The starting design is a 119-residue nanobody (VHH) with no reliably defined position on its target, a YheU family protein from Cellvibrionaceae. All structures and binding effects described here are model predictions, and experiments might show otherwise.

Target sequence: MIIPYEQLSSDALQGLIEEFITRDGTDYGVEEVSLATKVEQVKKLLKRREVVVVFDFSTESASLLTRHDAELIAQNNTAD

Starting nanobody: QVKLQESGGGLVQPGGSLRLSCASSVPISSLFAMGWYRQAPGKQRELVAGIFALGLTHYADSVKGRFTISRDDAKNTVFLQMNSLTTEDTAVYYCNAYMFRGASVEKYWGQGTQVTVSS

Backbone model:
């Protein structure tokens, strides 16, 4: 389920962004692109709604997904 | 602190209906999500239904098509309409609410309301 990212505290959002970077992670050449730079890139995607926050009631947890993947999941769950 | 108060439980015949209510001490518009869980004797607590502030709903497979979760922001209340009840729906039903603390989700629970489906 998609939640507006603005509903999260800055600490919650930061934690989710860092988890997303790790999960998407190709850490090859980490020294070339800093974590802070990657975080800012994800923040831009959030502002453009290309990455969204998804909450899962069965695990009681939140994660970041691309908008495409989040919409695909929402269609499969028959969200009205 | 968020305080949740359930009501509407009771005894109902198989095939019958009940409507549960969960009143919140804070505006439910300030919560990210609310939900209903249930626990039958000797079983683990299980999710029944959930609703986000954006209107997305989620249902356990065992209740899809029979139960409907809804919210009334003006009344600070979330409802669970339960139709076509069976004895397998007998449980204590708990309302909960979700709030973020950092990347973690904090949960608040009501005291529970007993639903008994029996002839």
């Amino acid at each position: 389920m998609i939640i507006p990212y603005e509903q999260l505290s800055s600490d919650a959002l930061q934690g989710l962004i860092e988890e997303f970077i790790t999960r998407d992670g190709t850490d090859y050449g980490v020294e070339e692109v800093s974590l802070a730079t990657k975080v800012e890139q994800v923040k831009k995607l959030l502002k453009r709604r290309e990455v969204v926050v998804v909450f899962d009631f069965s695990t009681e947890s939140a994660s970041l997904l691309t908008r495409h993947d989040a919409e695909l999941i929402a269609q499969n769950n028959t969200a009205d | 602190q968020v305080k949740l108060q359930e009501s509407g439980g009771g005894l109902v015949q198989p095939g019958g209906s009940l409507r549960l209510s969960c009143a919140s001490s804070v505006p439910i518009s300030s919560l990210f999500a609310m939900g209903w869980y249930r626990q039958a004797p000797g079983k683990q607590r299980e999710l029944v239904a959930g609703i986000f502030a954006l209107g997305l709903t989620h249902y356990a497979d065992s209740v899809k098509g029979r139960f409907t979760i809804s919210r009334d922001d003006a009344k600070n209340t979330v409802f669970l309409q339960m139709n076509s009840l069976t004895t397998e729906d007998t449980a204590v039903y708990y309302c909960n609410a979700y709030m973020f603390r950092g990347a973690s989700v904090e949960k608040y629970w009501g005291q529970g309301t007993q639903v008994t489906v029996s002839s």

Residues are numbered sequentially along each chain, without an antibody numbering scheme. Each step mutates the current lead, the best design up to that point.

## Step 1: I51L, T57P, Y98R, A103K

With I51L and T57P in CDR2 and Y98R and A103K in CDR3, the nanobody underperforms the starting design in silico. The mutations add two positive charges and a backbone-restricting proline, but neither design docks convincingly, so contacts cannot explain the decline.

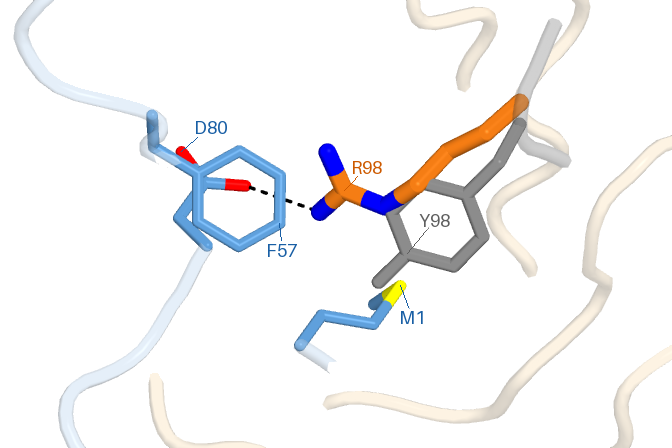
Y98R near target Met1, Phe57 and Asp80, with the old binder laid onto the new pose; the old side chain is gray, the new one orange and the target residues blue. Each close-up shows one of several predicted models, with close polar atoms joined by dashes; only those that persist from model to model count as bonds in the text.

## Step 2: G50S, V105P

G50S in CDR2 and V105P in CDR3 leave predicted binding essentially unchanged. Both reduce backbone freedom, yet the nanobody's placement stays uncertain, and the starting design remains the current lead.

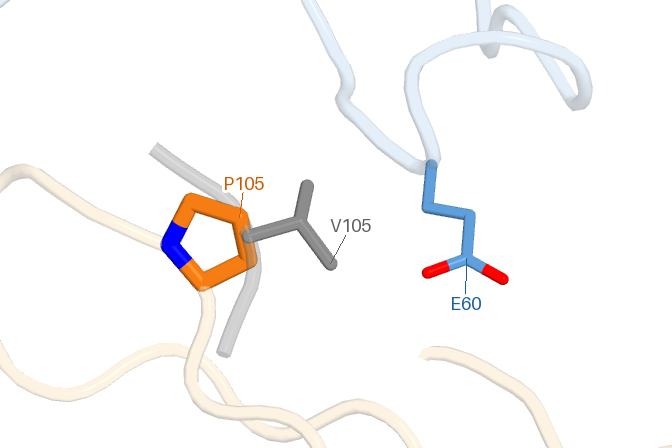
V105P beside target Glu60, with the old binder laid onto the new pose.

## Step 3: Y98I, G102N

The CDR3 pair Y98I and G102N is about level with the current lead by the score. Exchanging an aromatic ring for a branched aliphatic group and glycine for a polar amide yields no settled interface, and neither mutation is kept.

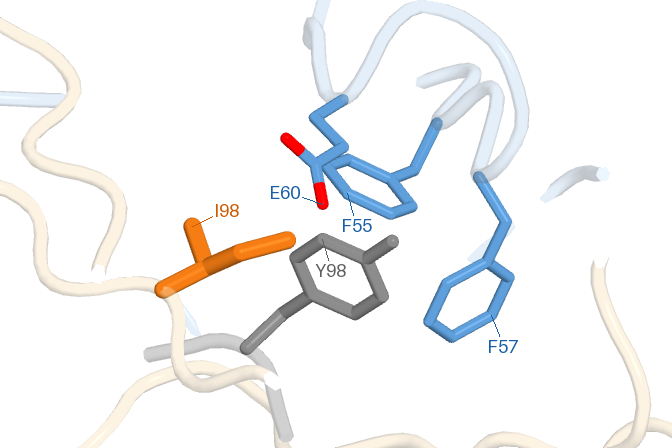
Y98I with target Phe55, Phe57 and Glu60.

## Step 4: A33V, A53K, V105L, K107P

Spanning all three CDRs, the combination of A33V, A53K, V105L and K107P outperforms the starting design in silico and becomes the current lead.

A defined pose now emerges. The binder's Val33 rests against target Phe55, on a strand, and Phe57, in a loop, while its Leu105 meets target Phe55 and Ser61. The binder's Lys53 only grazes target Gln7 and Ser9, as Pro107 does target Glu60. The two enlarged aliphatic side chains plausibly help by covering the target's aromatic rings, although no single mutation can be credited.

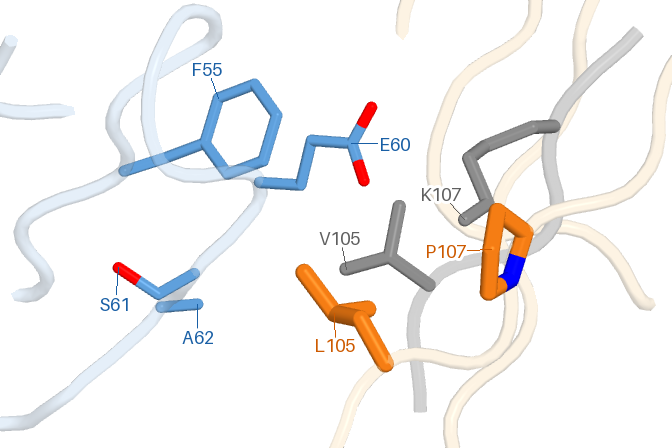
V105L and K107P with target Phe55, Glu60, Ser61 and Ala62.

## Step 5: L56S, Y98H

L56S with Y98H is predicted to diminish binding, and the pair is dropped. In the current lead, Leu56 lies against target Ile3 and Gln7, while Tyr98 contacts target Phe55 and Glu60 and hydrogen-bonds to the latter. The variant loses its defined pose, perhaps because the smaller, more polar replacements bury less hydrophobic surface.

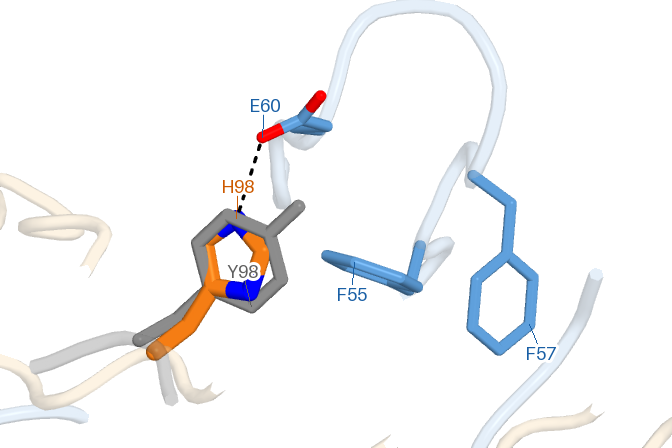
Y98H with target Phe55, Phe57 and Glu60.

## Step 6: V33W, Y98F, F100R, A103Y

Together, V33W, Y98F, F100R and A103Y are far inferior to the current lead by the score, and the docking becomes uncertain. The lead's Phe100 sits among target Leu8, Ala12, Leu16 and Ala62, and its Ala103 touches target Glu19 on a helix. Arginine probably suits the nonpolar pocket poorly, while tryptophan and tyrosine may crowd sites that held small side chains. Y98F also removes the hydroxyl available to bond with target Glu60.

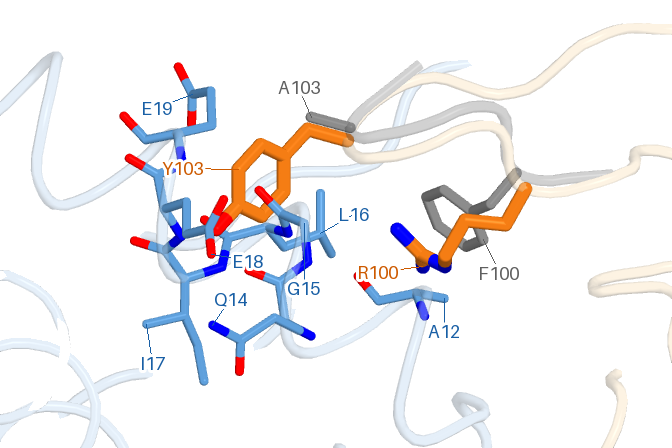
F100R and A103Y near target Ala12, Gly15, Leu16 and Glu19, with the variant laid onto the earlier design's pose.

## Step 7: F32G, F52V, Y98F, G102Q

The variant carrying F32G, F52V, Y98F and G102Q underperforms heavily in silico. In the current lead, Phe32 contacts target Ile3, Leu8 and Phe55, and Phe52 spans target Met1, Ile3, Gln7, Phe55 and Phe57. Both rings thus bridge the target's N-terminal segment and its aromatic patch. Their removal could explain why no clear pose survives, whereas the binder's Gly102 only brushes target Ala12 and Gly15 before mutation.

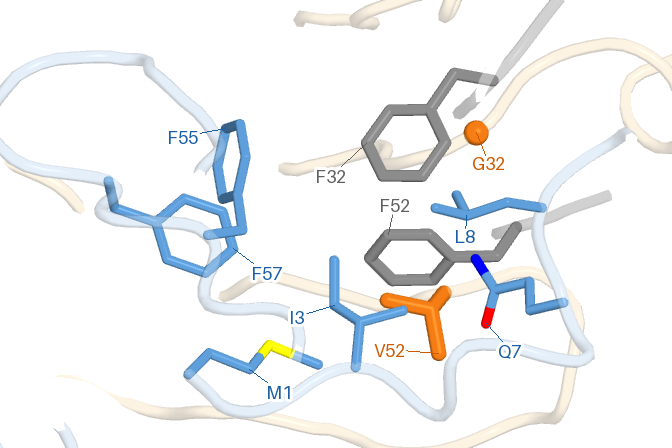
F52V and F32G with target Met1, Ile3, Gln7, Leu8, Phe55 and Phe57.

## Step 8: F52L, F100L, A103P, P107L

F52L, F100L, A103P and P107L are predicted to diminish binding sharply, and the nanobody can no longer be placed reliably. Leucine keeps binder positions 52 and 100 hydrophobic but lacks the broad, flat face of phenylalanine, which suggests that shape matters too. Adding one proline and removing another may also reshape CDR3.

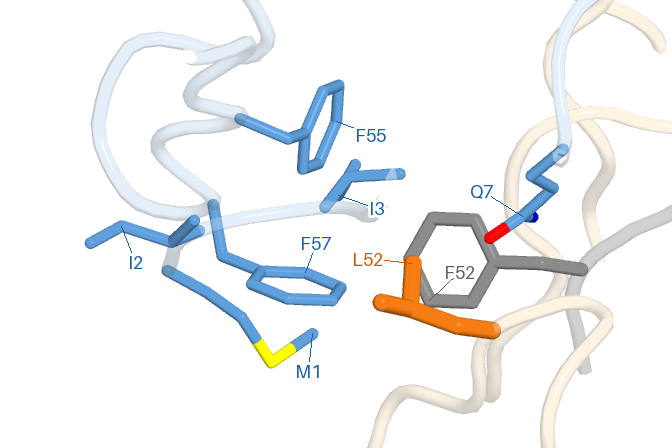
F52L with target Met1, Ile3, Gln7, Phe55 and Phe57.

## Step 9: F32W, G55L, L105Y, P107R

Introducing F32W, G55L, L105Y and P107R gives a design much inferior by the score, with no well-defined pose. All four mutations add bulk. The current lead's Phe32 and Leu105 both adjoin target Phe55, where larger rings may not fit. Its Gly55 and Pro107 merely skim target Gln7 and Glu60, respectively, and any attraction between the new arginine and that glutamate fails to compensate.

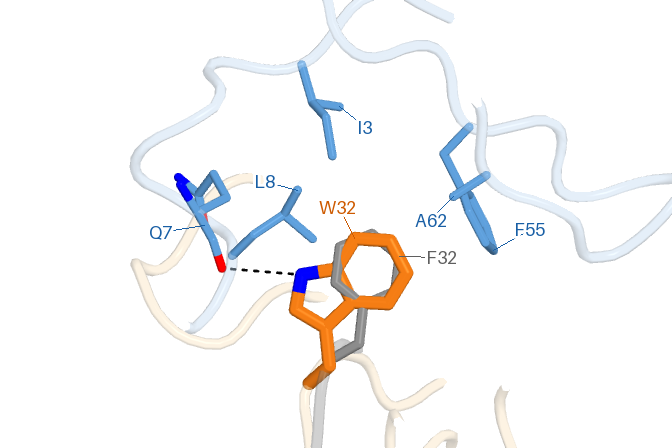
F32W with target Ile3, Gln7, Leu8, Phe55 and Ala62.

## Step 10: F52L, F100Y, G102V, L105E

With F52L, F100Y, G102V and L105E, the nanobody greatly underperforms the current lead in silico, and its position is unresolved. Besides losing the ring at position 52, it gains a hydroxyl on the residue that faced target Leu8 and Leu16 and a charge on one that covered target Phe55. Burying such polar groups is likely to be costly.

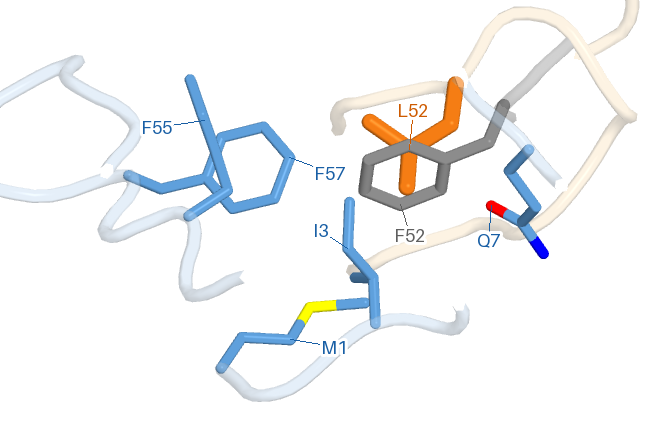
F52L beside target Met1, Ile3, Gln7, Phe55 and Phe57.

## Step 11: V33A, F52L, L105F

V33A, F52L and L105F are predicted to diminish binding greatly, so the step 4 design remains the current lead. All three original side chains touch target Phe55. Although the replacements are also hydrophobic, the pose becomes doubtful, suggesting that extra volume at binder position 105 cannot replace what is removed at 33 and 52.

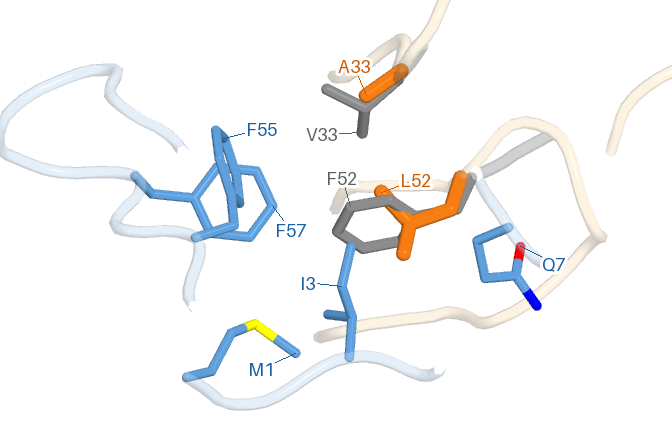
F52L and V33A near target Ile3, Phe55 and Phe57, with the variant laid onto the earlier design's pose.

## Step 12: L56I, Y98L

L56I with Y98L is predicted to boost binding, and both mutations enter the current lead.

The binder's Ile56 meets target Pro4 instead of Ile3 and keeps its contact with Gln7. Its Leu98 still lies against target Phe55 and Glu60, without the tyrosine's hydrogen bond. Hydrogen bonds appear elsewhere, from binder Tyr37 to the backbone of target Phe57 and from binder Asn96 to target Glu60. The smaller residue at 98 may let these neighbours approach, though its effect is not separated from that of L56I.

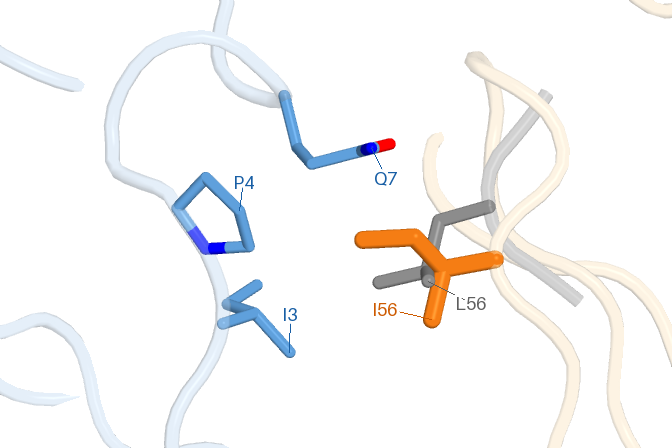
L56I with target Ile3, Pro4 and Gln7.

## Step 13: H58Y, L105Y

The pair H58Y and L105Y is far inferior to the current lead by the score. Binder Tyr58 contacts target Met1 and Phe57, as the histidine does. Binder Tyr105 hydrogen-bonds to the backbone of target Glu60, Ser61 and Ala62, and the binder's Tyr37 gains a bond to Glu60.

However, binder positions 105 and 33 both lose their packing against target Phe55, and binder Ile56 loses target Gln7. The added hydrogen bonds appear to be a poor exchange for this packing.

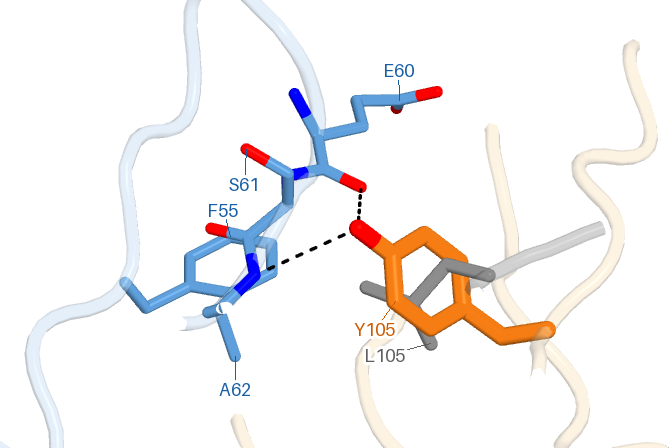
L105Y with target Phe55, Glu60, Ser61 and Ala62.

## Step 14: L54I, L98M, F100I, G102S

Combining L54I, L98M, F100I and G102S produces a variant that underperforms severely in silico and lacks a dependable pose. In the current lead, Leu54 touches target Gln7 and bonds to it through the backbone, Leu98 adjoins target Phe55, and Phe100 meets target Leu8, Ala12 and Ala62. Isoleucine branches close to the backbone and methionine is more flexible than leucine, so either kind of change could disturb the fit.

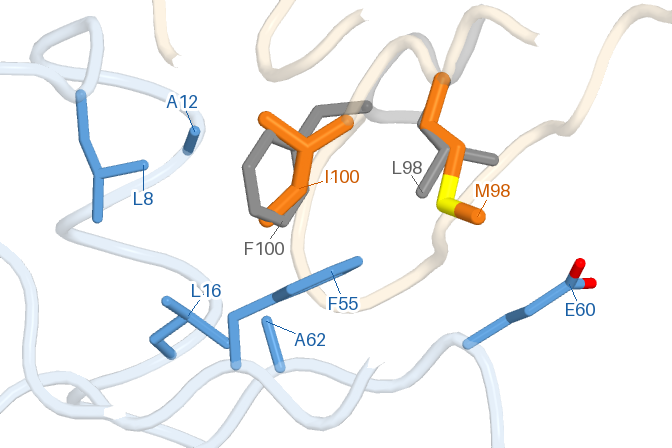
F100I and L98M with target Leu8, Ala12, Leu16, Phe55, Glu60 and Ala62.

## Step 15: H58Y, F100W, L105F

H58Y, F100W and L105F are predicted to diminish binding and are not retained. Binder position 58 keeps its partners. The binder's Trp100 lies along target Asp11, Ala12 and Leu16, giving up Leu8 and Ala62, as though too large for the pocket. Its Phe105 makes only glancing contacts, and target Phe55 again loses the packing of binder positions 33 and 105.

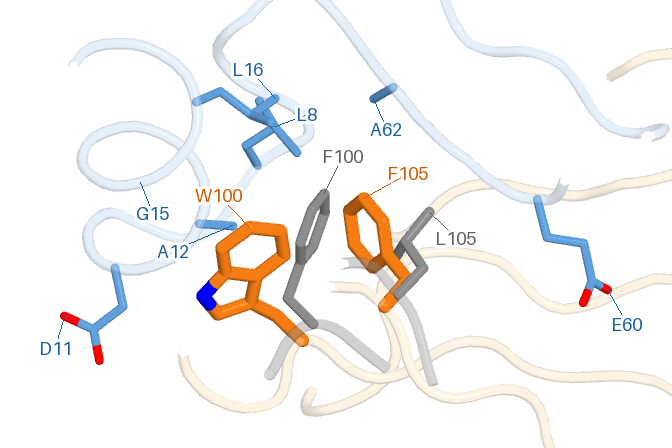
F100W and L105F with target Leu8, Asp11, Ala12, Leu16, Glu60 and Ala62.

## Step 16: L54E, N96E, M99R

The design with L54E, N96E and M99R is superior by the score and becomes the current lead.

The contacts do not readily explain this. Binder Glu54 scarcely reaches target Gln7 and loses the backbone hydrogen bond, binder Glu96 replaces a bond to target Glu60 with a nearby like charge, and binder Arg99 has no consistent target partner. The binder also loses the Tyr37 bond to target Phe57 and the Ile56 contact with target Gln7. Its Ala103 does gain packing against target Leu16, possibly reflecting a better-seated CDR3.

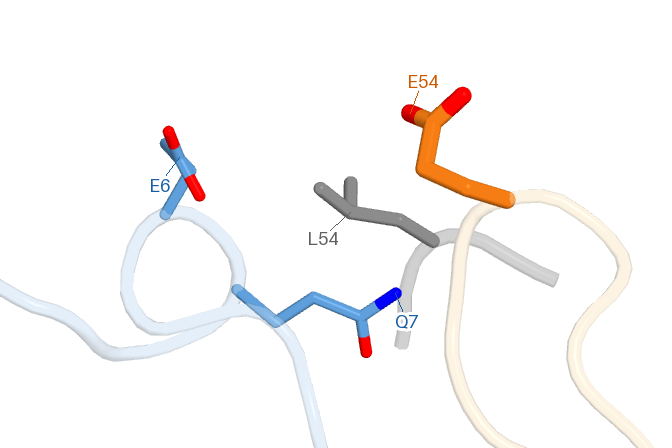
L54E with target Glu6 and Gln7.

## Step 17: V33L, E54L, E96N

V33L, combined with the reversions E54L and E96N, strongly underperforms the current lead in silico. The binder regains its hydrogen bonds from positions 54 and 96 to target Gln7 and Glu60, and its Leu33 still touches target Phe55 and Phe57, but its Ala103 loses target Leu16. The longer side chain at 33 might shift the nanobody unfavorably, although the contacts leave the size of the decline unexplained.

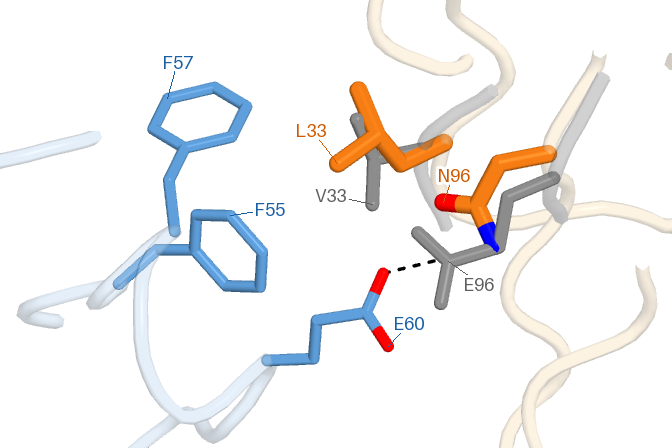
V33L and E96N with target Phe55, Phe57 and Glu60.

## The resulting design and its interface

The best design overall comes from step 16 and carries A33V, A53K, L54E, L56I, N96E, Y98L, M99R, V105L and K107P. It far outperforms the starting nanobody in silico, and its interface is predicted with moderate confidence.

Final nanobody: QVKLQESGGGLVQPGGSLRLSCASSVPISSLFVMGWYRQAPGKQRELVAGIFKEGITHYADSVKGRFTISRDDAKNTVFLQMNSLTTEDTAVYYCEALRFRGASLEPYWGQGTQVTVSS

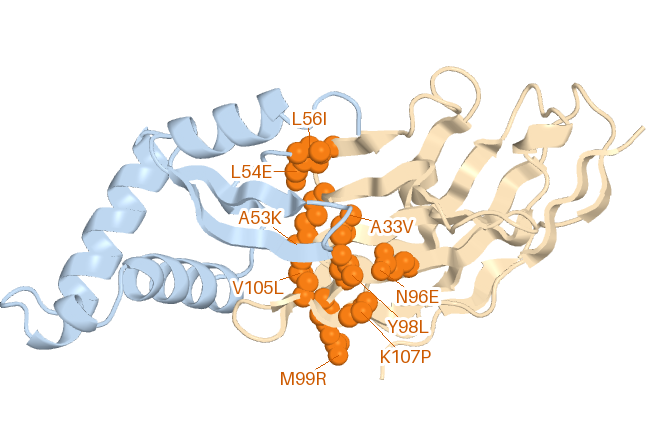
The whole final complex, with the target pale blue, the binder pale orange and the side chains that differ from the start as orange spheres.

The predictions favor a closely fitted hydrophobic surface around target Phe55 and Phe57. On the binder, this means phenylalanines at 32 and 52, which also reach the target's N-terminal segment, with a compact valine at 33 and leucines at 98 and 105. The binder's Phe100 fills the pocket formed by target Leu8, Ala12, Leu16 and Ala62, while its small Ala103 lies against the helix at target Gly15 and Leu16. Around this core, binder Leu47 and His58 contact target Phe57, binder Ile56 meets target Pro4, and binder Lys53 makes a backbone hydrogen bond to target Gln7. Charges are accommodated at binder positions 54, 96 and 99, though their individual value is unknown.

The predictions disfavor designs that replace the binder's phenylalanines at 32, 52 or 100, resize Val33, or put an aromatic or acidic residue at 105, with the caveat that each such mutation is seen only alongside others. Preserving nonpolar packing on this target appears to matter more for predicted binding than adding hydrogen bonds.